Minibinder mutations against endonuclease V

A phenylalanine on a target strand lies between the two main binding elements of the starting design, touched by both a strand and a helix. The target is endonuclease V from Trichosporonaceae, and the binder has 88 residues. Every structure and effect described here is computed, not measured.

Target sequence: MPDMTDTHTGPILAIDVQYVDDTGYAAAVLFDTWTASKPLHVFTHVEHNVAEYQPGQFYKRELPPVLALLAASPTPPAVVVIDGFVNLDAAGRPGLGQHLFDALGGKVPIVGVAKNPFRLHGEEGEPEEQGGPGAITRGSSVRPLYVTSAGMSQTTAEELVIGMHGQHRLPTMLKLVDQEARKASKRSAT

Starting binder sequence: MEDYDLELDIEPEREGGRVVAVNVTVRVRDGRRVTEYPYRYEPDPLGNPKLTLAPDVEIPPDLADAIKEALKDARDAIRDYLSRLRRR

That phenylalanine is Phe118. The binder's first strand pairs with the target backbone from Pro117 to His121, while its helix runs past target Lys115, Asp83, Leu88 and Phe58. Each variant mutates the running best, initially the starting design, and is compared with it.

Variant 1. Glu11 to Leu with Asp73 to Gln leaves predicted affinity about the same. On the first strand, Leu11 rests against target His121 as glutamate did. On the helix, Gln73 gives up hydrogen bonds to target Lys115 and Asn116, but touches Ala114 and hydrogen-bonds to Asp83, previously an uncomfortable like-charged neighbor. These gains and losses may cancel. Neither mutation is kept.

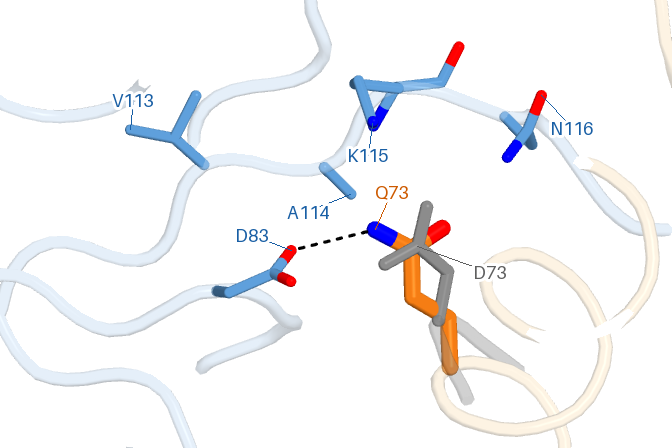
Binder Asp73 to Gln near target Asp83, Lys115 and Asn116, with the old side chain gray, the new one orange and target residues blue. Dashes in these pictures mark polar contacts in a single prediction; only those that persist from model to model count as bonds in the text.

Variant 2. Leu8 to Gly is predicted to destabilize the complex. Leucine lies against target Phe118 and makes backbone hydrogen bonds with Pro117 and Arg119; with glycine, the binder cannot be placed reliably. Losing the side chain probably removes hydrophobic contact and loosens the pairing strand. Leu8 stays.

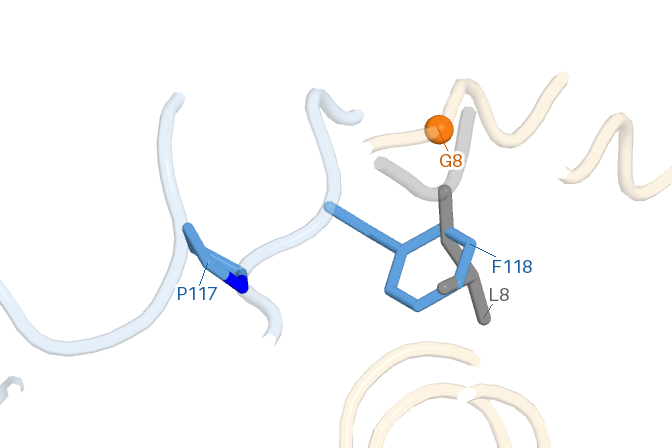
Binder Leu8 to Gly beside target Pro117 and Phe118.

Variant 3. Asp3 to Glu, Ile10 to Trp and Leu82 to Phe together score far below the running best, with no dependable binding geometry. Originally, Asp3 in the N-terminal loop forms salt bridges with target Arg143 and Arg169, Ile10 sits against Phe118 and Leu120, and helix residue Leu82 grazes Tyr53. Tryptophan may crowd the strand pairing, but this variant cannot separate the mutations. All are dropped.

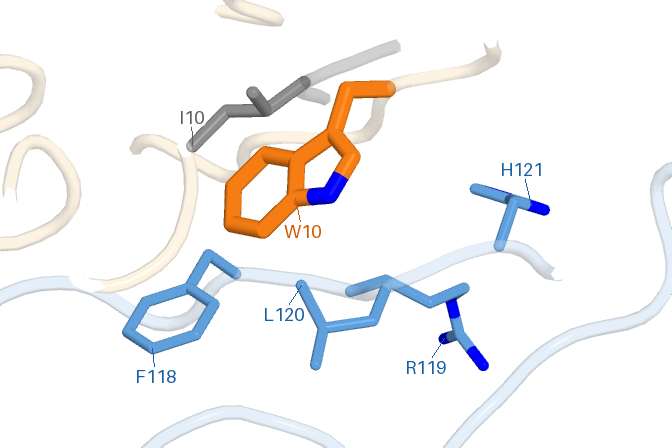
Binder Ile10 to Trp beside target Phe118, Arg119, Leu120 and His121.

Variant 4. Arg84 to Trp is predicted to be tolerated, with no real change. Late in the helix, arginine sits near the like charge of target Arg93. Tryptophan removes that pairing but only brushes target Glu123, and binder Asp9 loses its hydrogen bond to target His121. The large ring apparently finds little to grip, and it is not kept.

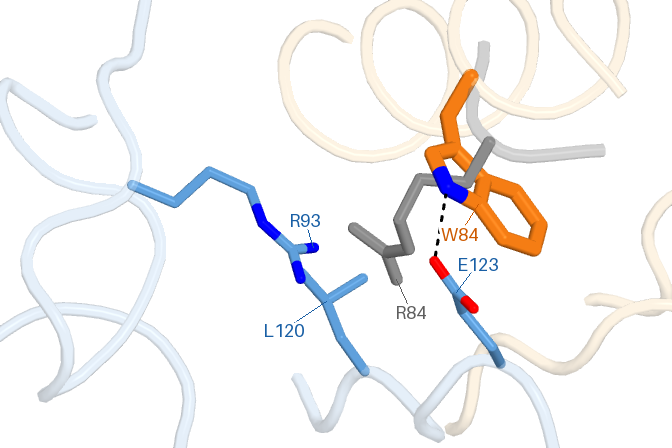
Binder Arg84 to Trp near target Arg93, Leu120 and Glu123.

Variant 5. With Glu7 to Leu and Glu11 to Arg, predicted affinity is higher. Glu7 touches target Pro117 and forms a salt bridge with Arg119; leucine trades the bridge for broader packing across Pro117, Phe118 and Arg119. Arg11 keeps its contact with target His121 and adds a hydrogen bond, while binder Leu8 loses its backbone bond to Pro117. Either substitution could account for the gain. Both enter the running best.

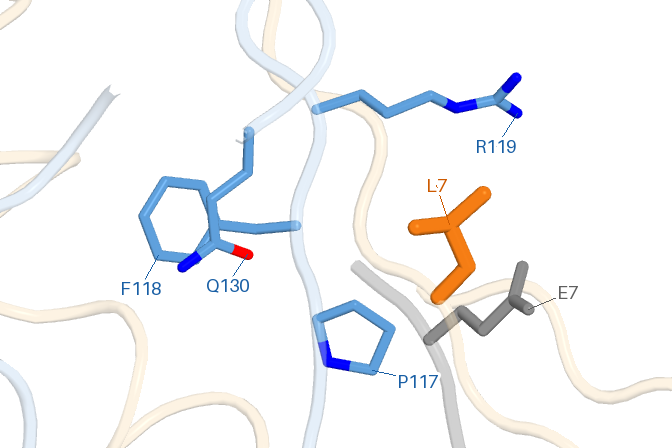
Binder Glu7 to Leu against target Pro117, Phe118 and Arg119.

Variant 6. The calculation strongly disfavors Glu2 to Asp, Asp9 to Gly and Asp73 to Asn in combination, and the binder's placement becomes uncertain. Glu2 only skims target Arg143. Asp9, however, links the first strand to target Arg119 by a salt bridge and to His121 by a hydrogen bond, and Asp73 bonds to Lys115 and Asn116. Glycine is a plausible culprit, since a variant with Gln73 is tolerated, but it is not tested alone. Nothing carries forward.

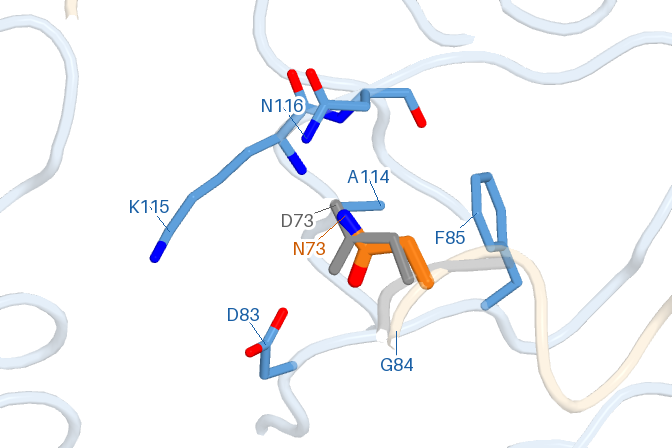
Binder Asp73 to Asn near target Asp83, Ala114, Lys115 and Asn116.

Variant 7. Glu69 to Asp is predicted to stabilize the complex. This helix position forms salt bridges with target Lys115 and Arg182, but glutamate also comes near the acidic Asp83 and Asp178. The shorter aspartate keeps the bridges and clears Asp83, which likely reduces repulsion, although Asp178 remains close. Binder Asp80 also gains a salt bridge with target Arg93. Asp69 joins the running best.

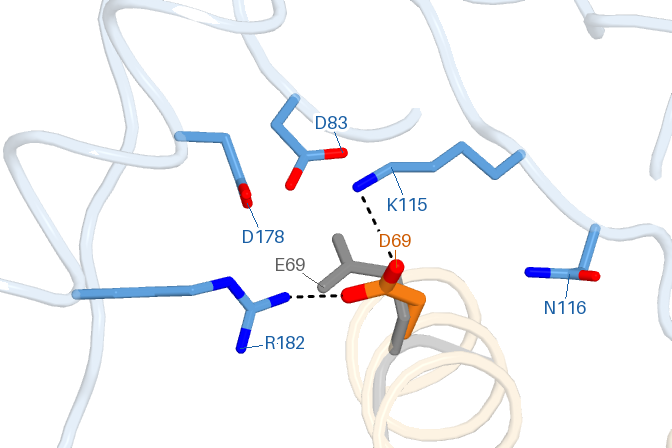
Binder Glu69 to Asp among target Asp83, Lys115, Asp178 and Arg182.

Variant 8. Ile10 to Trp, now alone, is predicted to be severely damaging. Isoleucine fits against target Phe118 and Leu120 while its backbone pairs with Arg119 and His121. With tryptophan, no trustworthy arrangement emerges, suggesting that the ring is too bulky to let the strands meet. This mutation could by itself explain variant 3. Ile10 stays.

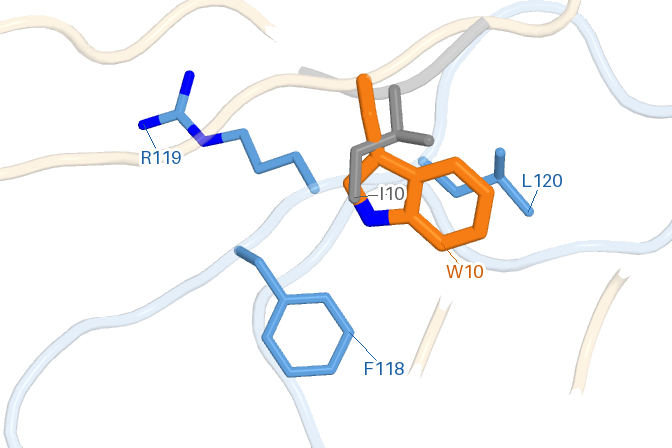
Binder Ile10 to Trp next to target Phe118, Arg119 and Leu120.

Variant 9. Asp76 to Ser lowers predicted affinity. From the middle of the helix, aspartate touches target Phe58 and Leu88 and hydrogen-bonds to the Leu96 backbone, despite the nearby negative charge of Glu62. Serine retains only the Leu88 contact. The backbone bond and fuller fit seem to outweigh the repulsion, so Asp76 is retained.

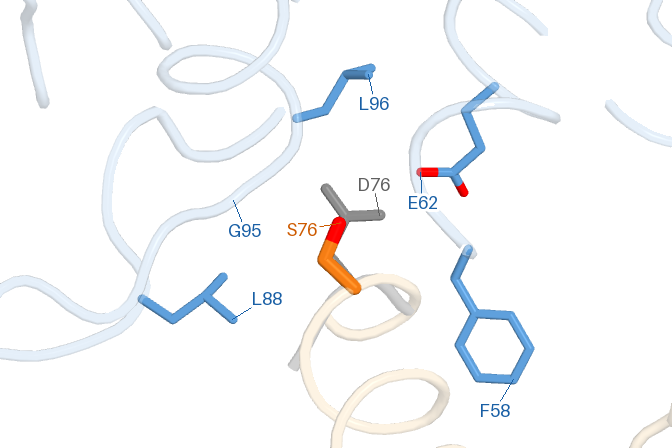
Binder Asp76 to Ser near target Phe58, Glu62, Leu88 and Leu96.

Variant 10. Leu85 to Glu scores below the running best. Near the end of the helix, leucine leans on target Glu123, whereas glutamate makes no lasting contact, perhaps because the acids repel. Binder Pro12 gains contact with target His121, but Leu7 comes away from target Arg119 and Ala77 from target Leu88. The mutation is discarded.

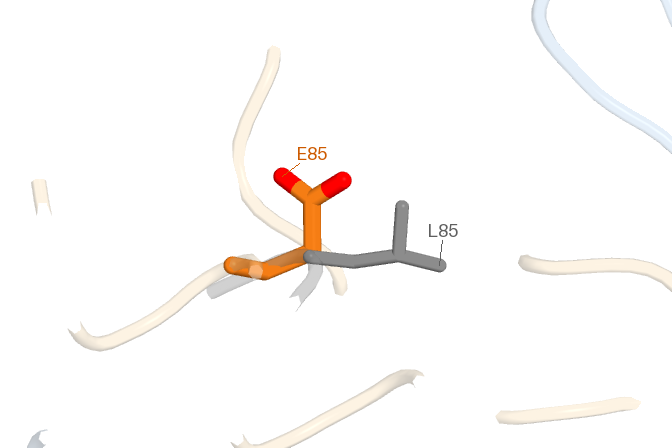
Binder Leu85 to Glu, with the old binder laid onto the new pose and no target residue near enough to draw.

Variant 11. For Asp9 to Tyr, Ala77 to Arg and Asp80 to Ile together, predicted affinity is much lower and the docking is unreliable. The substitutions remove the acids that pair with target Arg119 and Arg93. They also put a long, charged side chain where the small Ala77 nestles against target Leu88 and Phe118. Any of these could be responsible, and none is kept.

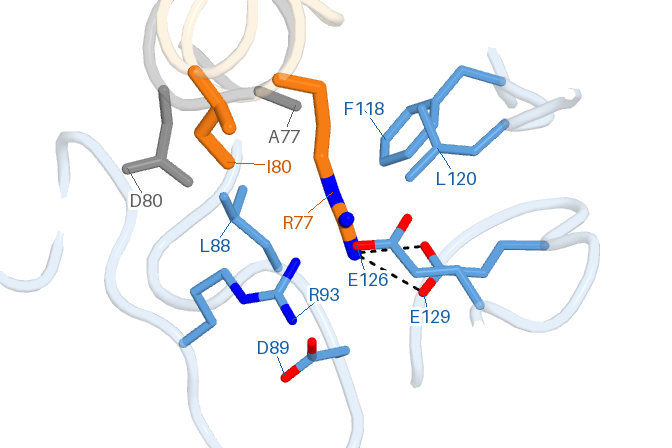
Binder Ala77 to Arg and Asp80 to Ile near target Leu88, Arg93, Phe118 and Leu120.

Variant 12. Asp9 to Arg with Asn48 to Gly is predicted to destabilize the complex greatly. Arg9 still hydrogen-bonds to target His121, but the charge reversal ends the salt bridge with Arg119. On the fourth strand, Gly48 loses asparagine's contact with target Asp22 and its hydrogen bond to Arg61. Every variant replacing Asp9 fares badly, which suggests that the acid matters, though each also carries other mutations. The running best stands.

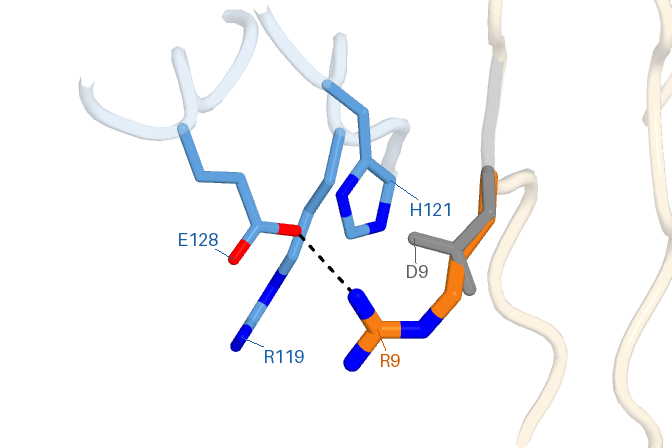
Binder Asp9 to Arg beside target Arg119 and His121.

Variant 13. Leu6 to Ile is favored by the calculation. Both side chains make only glancing contact with target Asn116 and Pro117, and isoleucine no longer reaches Arg143. The contacts do not explain the gain; a beta-branched residue may simply steady the first strand. Ile6 is carried forward.

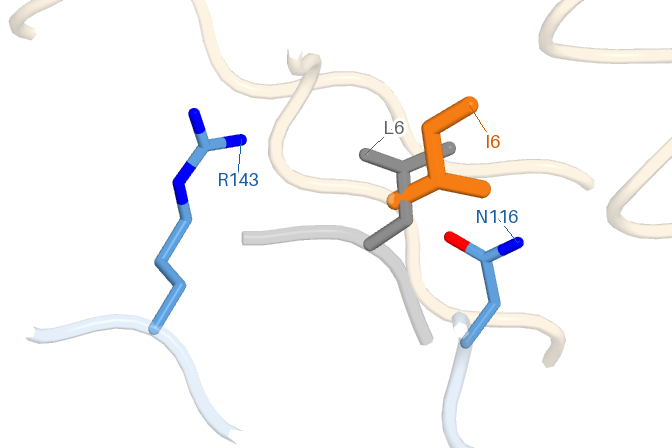
Binder Leu6 to Ile near target Asn116 and Arg143.

Variant 14. Arg79 to Asp is predicted to be advantageous. On the helix, arginine touches target Phe58 and forms a salt bridge with Glu62. Aspartate gives up the bridge, packs against Tyr53 and Phe58, and hydrogen-bonds to Tyr53 and the backbone of Gly56, Gln57 and Phe58. A short carboxylate is well suited to accepting bonds from backbone amides, which probably explains the gain. Binder Arg75 also moves onto target Phe58, losing its own bridge to Glu62. Asp79 enters the running best.

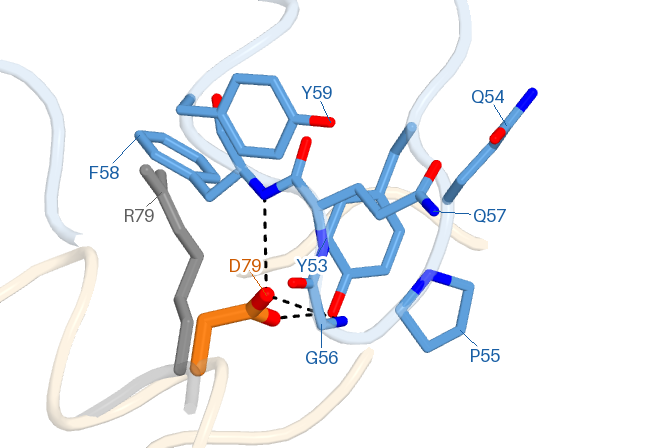
Binder Arg79 to Asp beside target Tyr53, Gly56, Gln57 and Phe58.

Variant 15. Pro43 to Leu, Leu71 to His and Arg84 to Leu together raise predicted affinity. On the third strand, Leu43 makes a new hydrophobic contact with target Pro55. Helix position 71 has no persistent target contact before or after. Leu84 gives up arginine's contact with target Arg93, and the charge repulsion with it. Since Trp84 also removes that charge without benefit, Leu43 is a plausible contributor, but no mutation is isolated. All are kept.

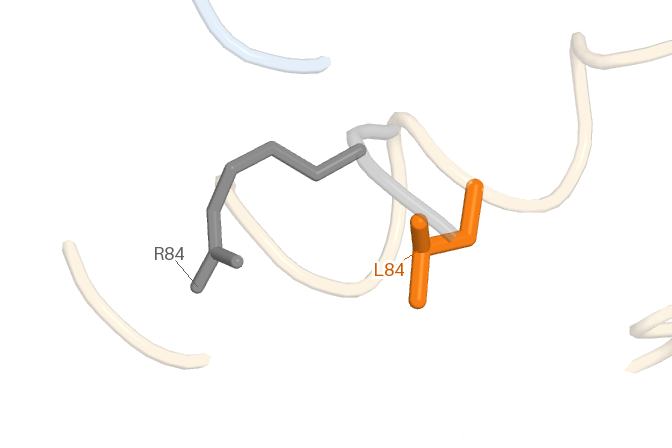
Binder Arg84 to Leu, with the old binder laid onto the new pose and no target residue within drawing range.

Variant 15 is the overall best, scoring far above the starting design with a confidently predicted interface. It carries Leu6 to Ile, Glu7 to Leu, Glu11 to Arg, Pro43 to Leu, Glu69 to Asp, Leu71 to His, Arg79 to Asp and Arg84 to Leu.

Final binder sequence: MEDYDILLDIRPEREGGRVVAVNVTVRVRDGRRVTEYPYRYELDPLGNPKLTLAPDVEIPPDLADAIKDAHKDARDAIDDYLSLLRRR

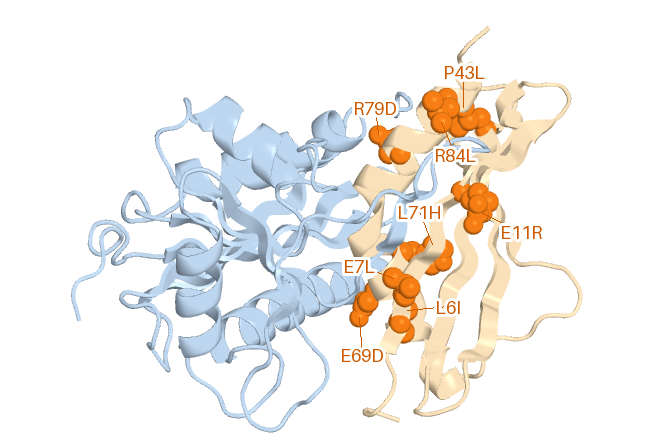
The whole final complex, with the target pale blue, the binder pale orange and side chains that differ from the start as orange spheres.

The predictions favor a binder strand paired with target Pro117 to His121, with medium-sized aliphatic side chains around Phe118: Leu8 and Ile10 most clearly, and probably Leu7. Binder Asp9 and Arg11 suit target Arg119 and His121, though neither is tested alone, and isoleucine is preferred to leucine at position 6.

On the helix, the predictions favor short acids with specific partners: Asp69 between target Lys115 and Arg182, Asp76 at the Leu96 backbone, and Asp79 at Tyr53 and the Gly56 to Phe58 backbone. In the final model, binder Lys72 and Arg75 meet target Asp16, Asp83 and Glu62, small Ala74 and Ala77 lie against Phe118, and Leu43 covers Pro55, although their separate contributions are unknown.

The calculations argue against glycine at binder position 8, tryptophan at 10, serine at 76 and glutamate at 85, and less certainly against replacing Asp9. A salt bridge is not always worth preserving: close packing or hydrogen bonds to this target's backbone can be predicted to serve better.